Researcher: The target is a peptidase A2 domain-containing protein from an unclassified Candidatus Bathyarchaeota archaeon, possibly just one domain of it.

Target sequence: MRLIGRLDKLKQARVEGYIRYSPGFVNQPITFLVDTGCSNSCILPDDVIRLNIDHRGLQTITKTIITANGPVNLKVIQNAEVVLPVQAGLLDNKRAFVSFPMENLAVLPPGSNYAPLPQGLVFSLLGMDVLSHFPRWSYGKERLVMENDEVMGLKMSFKL

Starting minibinder, 75 residues: ESLTIDDDDGDYRVLVQLIRSGNGEPLVLYLFDFANDDGDEDEYSDDYWAALRDFLSRYPELATPEGVREFFRRQ

This is the structural model for those sequences.
């Protein structure tokens, strides 16, 4: 299976995906920036607002994020999933998903002080907690391709 | 090992498969195959997310590798 990151004009890779947690699915996609320098994936303030994530009831933890400003207090969604569309096999686009269980999915609430990137680059971050699942990476002119070909023997087919 | 479950409710198939990630952990892959007459056009849609959402509302235990294994074992 292959996760495809599209490169922007700054040569940064972006992936669209979704999150899911106890009250249900978030119906809108999130654009993630692929960030190998980040240990934990994080939903950033603009996406918290746009998705109407009720951050006020979330548990607070102190985490070190990749900033020049040191640790920042983060909220977490417990027992969440990051769900990414993948290419499974040679022919199919956008017909497959992989779910990445997240014991804690970091959330940076609106009004939090974080080190912004120049020119308003404000995407949620896809960190090594997800990216480490893909052992093989190919960086090209137009795309980042992240691959995993290992299949376990269990299959179930559902006709719906 | 494979298992087929027929729920007579719609126009598509979902393959649920366990995969082993690069760090050795199991993950769940969901592959959708919409039943259609292969006439003149591909009828795939960006609504596969809605299909996954519907599927996991019917089978919430299949959202995790552990739930997938347990579901398979019960059949």
């Amino acid at each position: 299976m292959r996760l495809i990151g599209r490169l922007d004009k700054l040569k940064q890779a972006r992936v669209e995906g979704y999150i899911r947690y106890s009250p249900g699915f978030v119906n809108q996609p999130i654009t993630f920036l692929v960030d190998t320098g980040c240990s934990n994936s994080c939903i950033l303030p603009d996406d918290v607002i746009r998705l109407n994530i009720d951050h006020r009831g979330l548990q607070t933890i102190t985490k070190t994020i990749i900033t020049a400003n040191g640790p920042v207090n983060l909220k977490v969604i417990q027992n969440a999933e990051v769900v990414l569309p993948v290419q499974a096999g040679l022919l199919d686009n956008k017909r497959a998903f992989v779910s990445f269980p997240m014991e804690n999915l970091a959330v940076l609430p609106p009004g939090s002080n974080y080190a912004p990137l120049p020119q308003g680059l404000v995407f949620s971050l896809l960190g090594m907690d997800v990216l480490s699942h893909f052992p093989r990476w190919s960086y090209g002119k137009e795309r980042l391709v992240m691959e995993n070909d290992e299949v376990m023997g269990l299959k179930m087919s559902f006709k719906l | 090992e494979s298992l087929t479950i027929d729920d007579d409710d719609g126009d598509y198939r979902v393959l649920v498969q366990l995969i082993r990630s690069g760090n050795g952990e199991p993950l769940v892959l969901y592959l959708f195959d919409f039943a259609n007459d292969d006439g003149d056009e591909d009828e795939y849609s960006d609504d596969y997310w809605a299909a996954l959402r519907d599927f996991l509302s019917r089978y919430p235990e299949l959202a995790t590798p552990e739930g997938v294994r347990e579901f398979f074992r019960r059949q």

Where does the binder sit?

Modeller: Its strands pair with the target's tail, Leu154 to Leu160, and with the target strand from Arg95 to Ser99. A binder helix covers target Tyr18, Phe25, Val83 and Phe97. These complexes are computed models, and every binding outcome is a prediction drawn from them, not a measurement.

Researcher: The first round changes binder proline 26 to valine, leucine 29 to serine and tyrosine 44 to serine. What happens?

Modeller: Predicted binding is essentially unchanged, so the starting design stays. Val26 reaches target Met152, while Ser29 only grazes target Val98, where leucine packed. Ser44 gives up marginal contacts. Gain and loss may cancel.

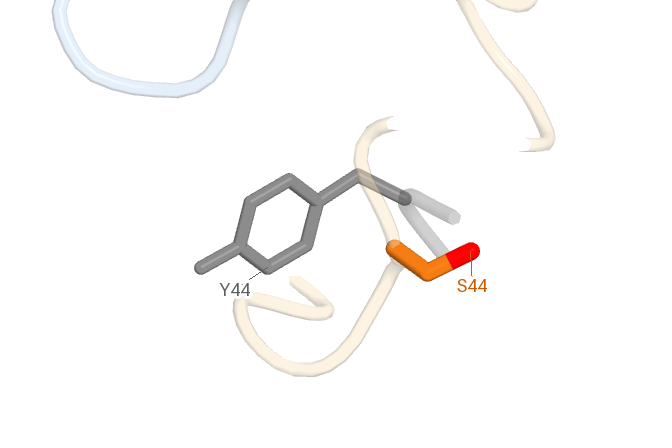
Tyrosine 44 to serine, with the old binder overlaid on the new pose; old side chains are gray, new ones orange, and target residues, when close enough to draw, blue. Here and below, any dashes link polar atoms that lie close in one sampled model; the text goes by what most predictions agree on, which may be fewer bonds.

Researcher: What about glutamate 1 to serine, tyrosine 30 to phenylalanine and threonine 64 to arginine?

Modeller: This set is predicted to be beneficial and becomes the best design so far. Thr64 had no steady contact, whereas Arg64 forms a salt bridge with target Glu81 and hydrogen bonds to the backbone of target Ala80 and Met102. Ser1 and Phe30 keep their backbone bonds, though Phe30 loses packing. Arginine's reach and charge probably help, but that replacement is not isolated.

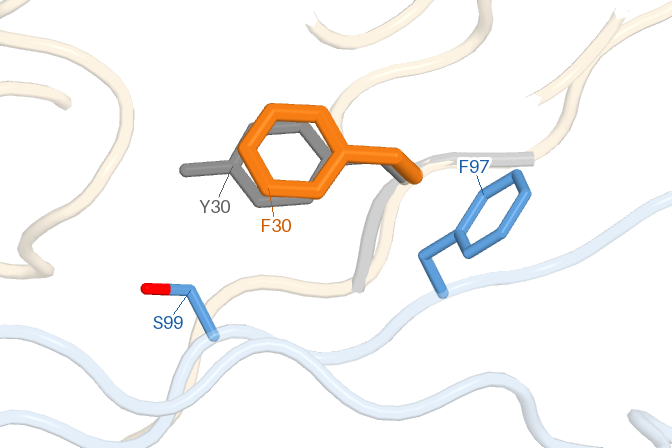
Tyrosine 30 to phenylalanine, beside target Phe97 and Ser99.

Researcher: Building on that, threonine 4 to methionine, aspartate 6 to tyrosine and tryptophan 49 to phenylalanine?

Modeller: They are predicted to be neutral and are not kept. The smaller ring at 49 holds target Tyr18 but trades Gly17, Val83, Pro85 and Phe97 for Phe25 and Asn27, perhaps an even exchange. Tyr6 leaves target Lys159, and Met4 stays peripheral.

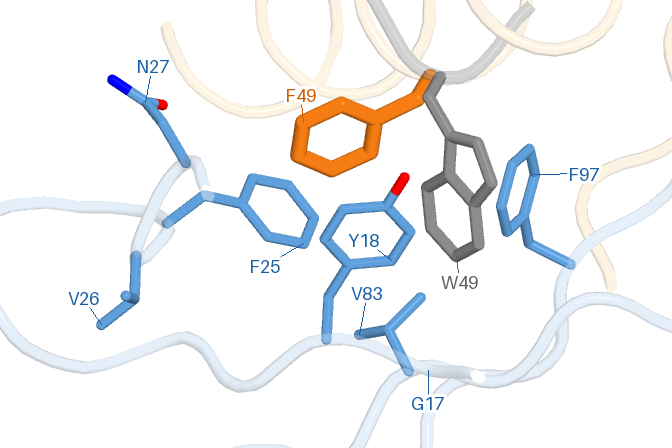
Tryptophan 49 to phenylalanine, among target Tyr18, Phe25, Val83 and Phe97.

Researcher: Phenylalanine 30 to tryptophan, phenylalanine 32 to methionine and glutamate 43 to aspartate?

Modeller: Predicted binding is reduced. Trp30 adds packing against target Val83, Phe97 and Ser99, and the other two preserve their contacts. The cost may lie elsewhere, as binder Val14 loses target Phe158 and binder Leu18 loses a backbone bond.

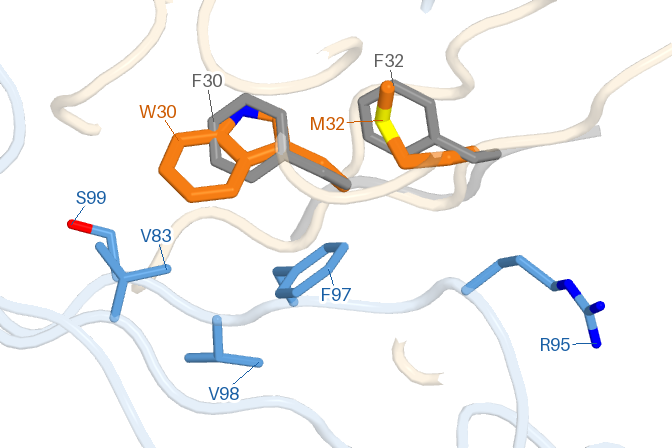
Phenylalanine 30 to tryptophan and phenylalanine 32 to methionine, along target Arg95, Phe97 and Ser99.

Researcher: And phenylalanine 30 to tryptophan with aspartate 6 to glutamate and leucine 56 to phenylalanine?

Modeller: That is expected to reduce affinity greatly. Trp30 rests on target Phe97 and Phe56 reaches target Val83, but the pose shifts. Binder Leu3, Ile5 and Glu6 lose contacts with the target's tail. Two enlarged side chains may pry the binder out of position.

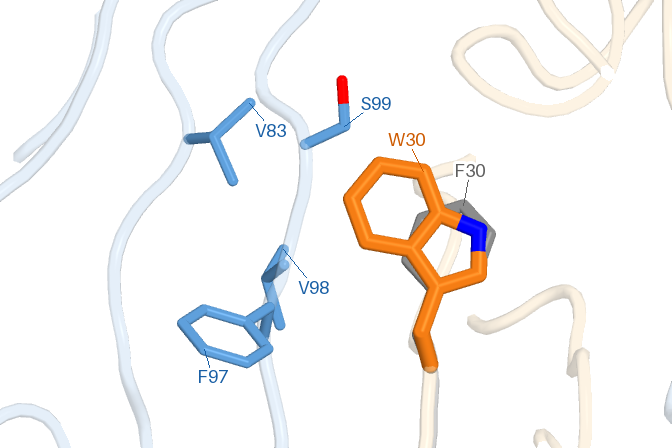
Phenylalanine 30 to tryptophan, near target Val83, Phe97 and Ser99.

Researcher: Tryptophan 49 to leucine, arginine 53 to phenylalanine and alanine 63 to asparagine?

Modeller: Together they are predicted to be deleterious. Of the broad target patch under tryptophan, Leu49 retains only Tyr18, and Phe53 cannot make arginine's hydrogen bond to that tyrosine. New hydrogen bonds from Asn63 to target Glu81 and Ser99 apparently do not compensate.

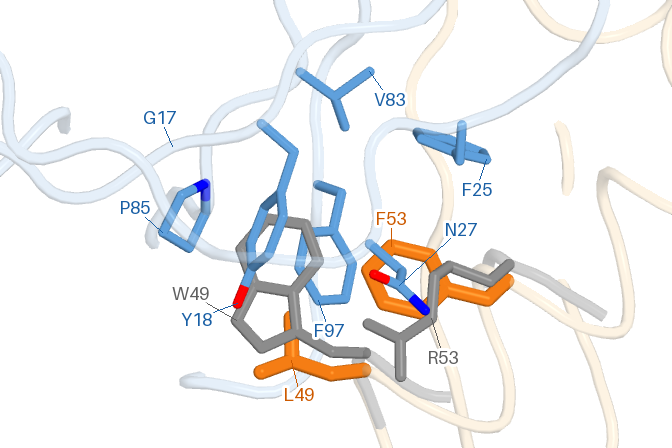
Tryptophan 49 to leucine and arginine 53 to phenylalanine, by target Tyr18, Phe25 and Phe97.

Researcher: Leucine 3 to methionine, leucine 18 to phenylalanine and glycine 39 to leucine?

Modeller: Expected affinity falls. Met3 behaves like leucine, and Leu39 loses only a faint contact. Phe18 adds packing on target Met152, but one backbone bond moves there from Gly153, and binder Arg20 loses its bond to target Val151. The ring may disturb strand pairing.

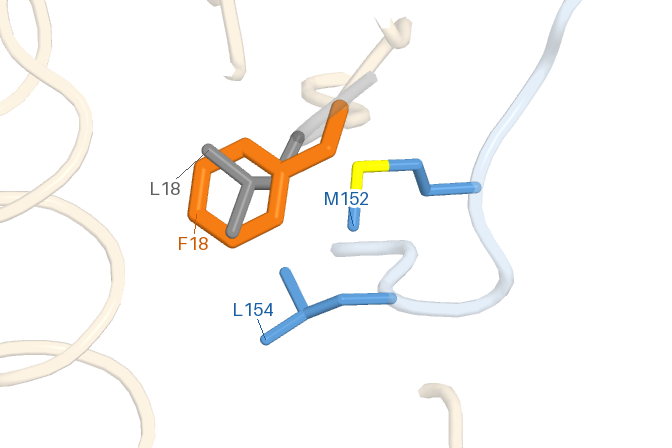
Leucine 18 to phenylalanine, with target Met152 and Leu154.

Researcher: Glycine 10 to threonine, aspartate 11 to arginine and isoleucine 19 to valine?

Modeller: Predicted binding is about the same, so none is retained. Thr10 gains packing on target Lys159 and Leu160, while the shorter Val19 loses target Met1. Position 11 bonds through its backbone, which may explain why charge reversal is tolerated.

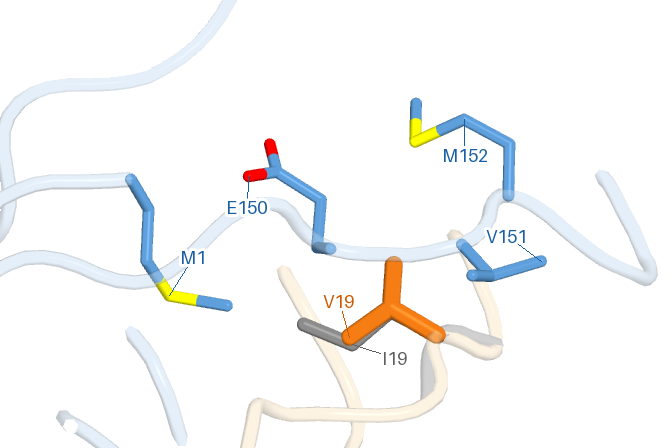
Isoleucine 19 to valine, near target Met1 and Glu150.

Researcher: Arginine 20 to glutamate, glutamate 41 to proline and valine 68 to alanine?

Modeller: These are expected to enhance affinity, and all enter the best design so far. Position 41 moves from target Asn93 to Asp92 and gains a backbone hydrogen bond to target Arg95; proline may steady this loop. Glu20 loses the bond to target Val151, and Ala68 has no steady contact. Target Met156 and Phe158 also change partners, losing packing from binder Leu3 and Ile5 and gaining it from Leu15, Leu31 and Asp33. No single replacement can take the credit.

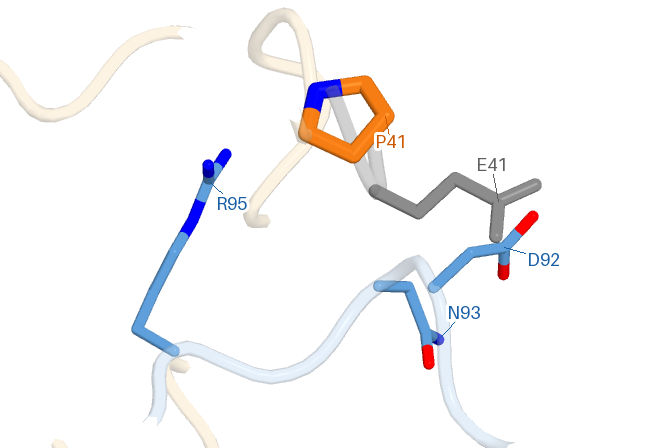
Glutamate 41 to proline, beside target Asp92, Asn93 and Arg95.

Researcher: From there, leucine 15 to arginine, aspartate 33 to asparagine and leucine 52 to tyrosine?

Modeller: Predicted binding is sharply reduced. Charged Arg15 abandons the hydrophobic target residues Met156 and Phe158, and uncharged Asn33 loses the salt bridge to target Lys94. Those losses plausibly outweigh Tyr52's added contact with target Val83.

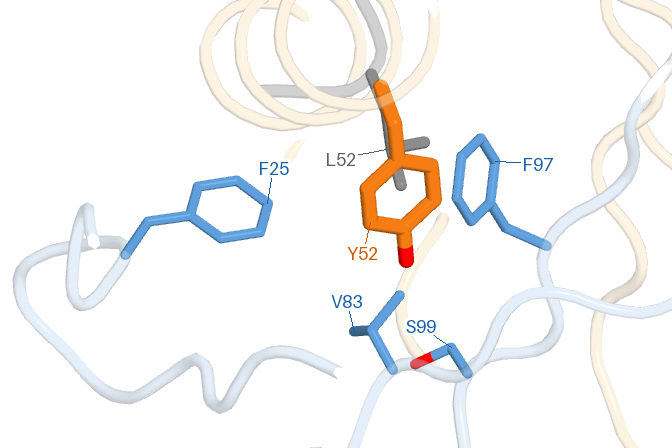
Leucine 52 to tyrosine, among target Phe25, Val83 and Phe97.

Researcher: Glutamate 20 to glutamine, leucine 29 to methionine and arginine 64 to alanine?

Modeller: This round is predicted to be deleterious. Gln20 recovers the backbone bond to target Val151, and Met29 extends to target Ala96 and Met152. Ala64, however, forfeits the salt bridge and hydrogen bonds around target Glu81, again suggesting that arginine matters.

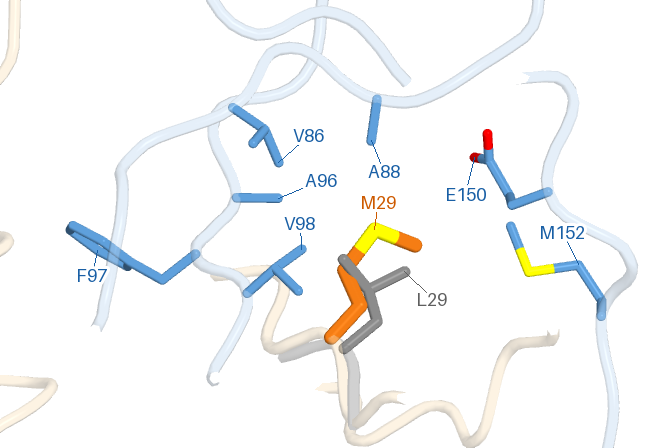
Leucine 29 to methionine, with target Ala96, Val98 and Met152.

Researcher: Glutamate 25 to arginine, proline 41 to leucine and leucine 56 to aspartate?

Modeller: A large drop in affinity is predicted. Leu41 leaves target Asp92 and Arg95 for Ile4 and Gln87. Arg25 reaches target Pro101, while binder Ser21 loses target His133. Asp56 gains a salt bridge with target Arg20, but placing a charge against target Phe25 may be costly.

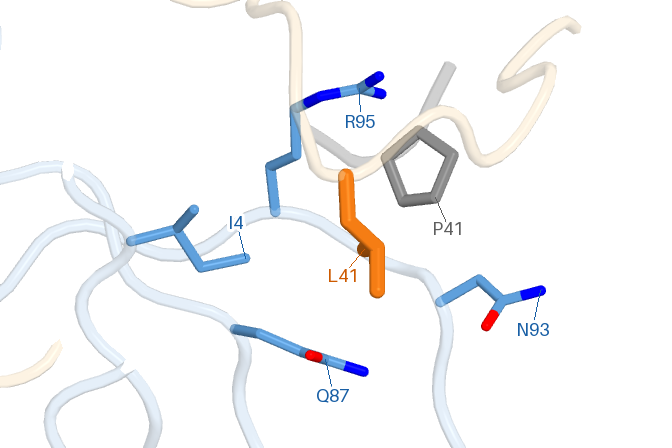
Proline 41 to leucine, with the old binder overlaid on the new pose, near target Ile4, Gln87 and Arg95.

Researcher: Leucine 15 to glutamate, alanine 35 to proline and tyrosine 48 to threonine?

Modeller: They are expected to reduce affinity. Glu15, like arginine earlier, fails to pack against target Met156 and Phe158, so either charge seems unsuitable. Thr48 adds contact with target Phe97 but loses the hydrogen bond to target Arg95. Pro35 stays off the interface.

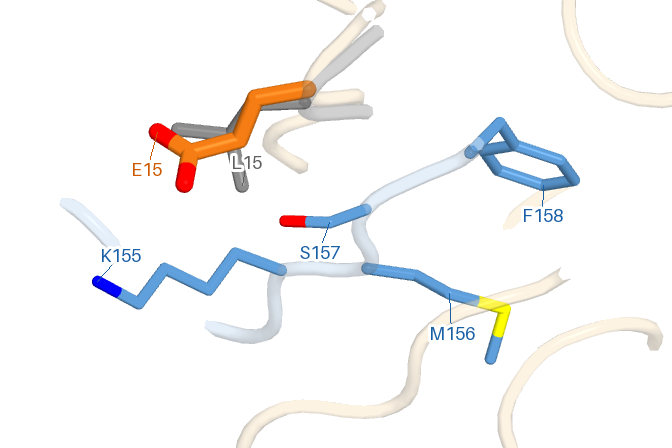
Leucine 15 to glutamate, beside target Met156 and Phe158.

Researcher: Glutamate 20 to tyrosine, aspartate 33 to tyrosine and arginine 53 to glutamine?

Modeller: Predicted binding weakens. Tyr33 gives up the salt bridge to target Lys94, and Gln53 exchanges target Tyr18 and Phe25 for a bond to the backbone of target Val26. Tyr20 merely brushes the surface, probably offering little in return.

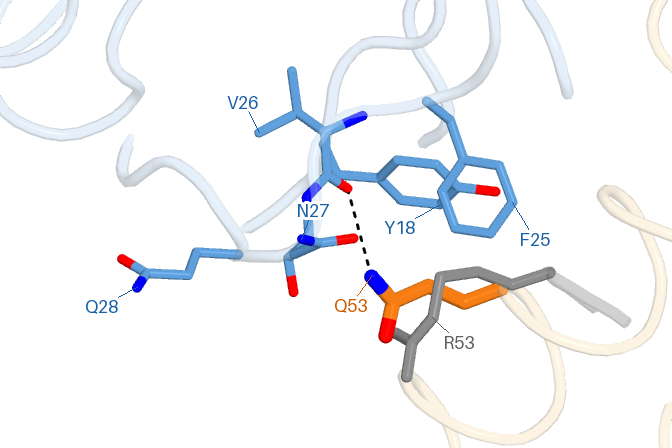
Arginine 53 to glutamine, near target Tyr18, Phe25 and Val26.

Researcher: Phenylalanine 32 to leucine, aspartate 40 to tyrosine and leucine 52 to lysine?

Modeller: The combination is predicted to be strongly deleterious. The pose shifts, and Leu32 loses both backbone pairing with target Arg95 and packing on target Phe97. Lys52 leaves the rings of target Phe25 and Phe97 to bond with Ser99. Tyr40 gains contacts along target Asn93 to Arg95, seemingly a poor substitute for the lost hydrophobic packing.

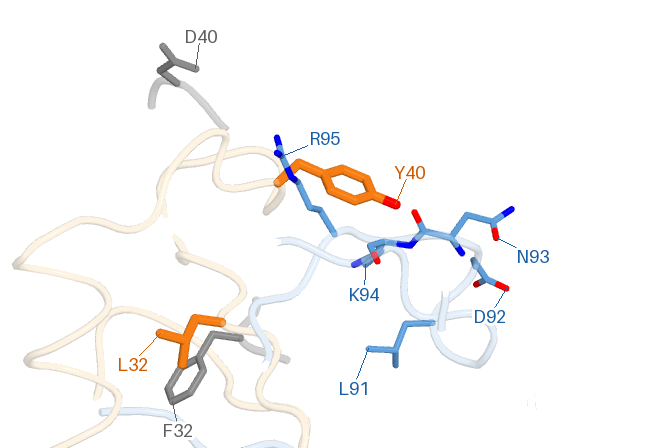
Aspartate 40 to tyrosine and phenylalanine 32 to leucine, with the old binder overlaid on the new pose, by target Asn93, Lys94 and Arg95.

Researcher: Aspartate 42 to asparagine, leucine 52 to methionine and alanine 63 to valine?

Modeller: The predicted effect is neutral, and the best design so far stands. Flexible, nonpolar Met52 keeps target Phe25 and Phe97 and adds Tyr18 and Val83. Val63 adds target Arg20, while Asn42 holds target Gln87 but loses Arg6.

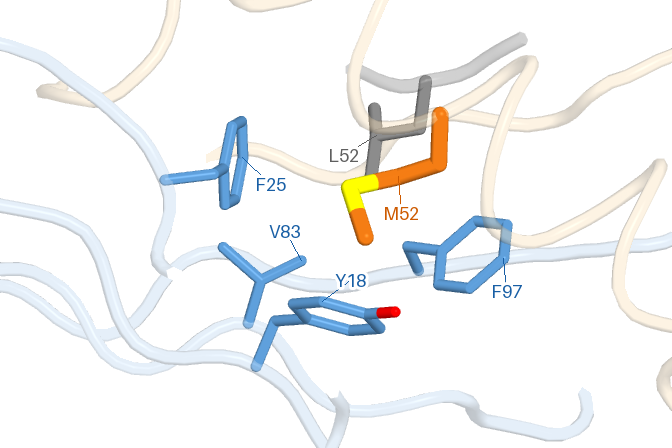
Leucine 52 to methionine, among target Tyr18, Phe25, Val83 and Phe97.

Researcher: Which design is best overall?

Modeller: The one combining glutamate 1 to serine, arginine 20 to glutamate, tyrosine 30 to phenylalanine, glutamate 41 to proline, threonine 64 to arginine and valine 68 to alanine. Its predicted binding is greatly improved over the start, and its interface is modelled with confidence.

Final sequence: SSLTIDDDDGDYRVLVQLIESGNGEPLVLFLFDFANDDGDPDEYSDDYWAALRDFLSRYPELARPEGAREFFRRQ

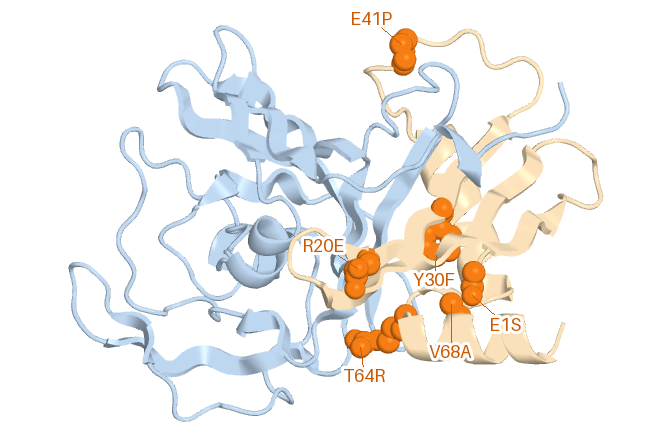
The final complex, with the target pale blue, the binder pale orange and side chains that differ from the start as orange spheres.

Researcher: What does this target want from a binder?

Modeller: Since replacements came in groups, individual preferences are inferences. The predictions favor backbone pairing from binder positions 28, 30 and 32 to target Ser99, Phe97 and Arg95. They also favor hydrophobic cover: Leu15 and Leu31 on target Met156 and Phe158, Phe32 on target Phe97, an aromatic ring at 49, leucine or methionine at 52, and leucine at 56.

Around that core, they favor Arg64 at target Glu81, Asp33 at target Lys94, Arg53 at target Tyr18, and Tyr48 and the Pro41 loop at target Arg95. They disfavor charges at binder positions 15, 52 and 56, and extra bulk at 18 or 30, where added contacts come with lost strand pairing.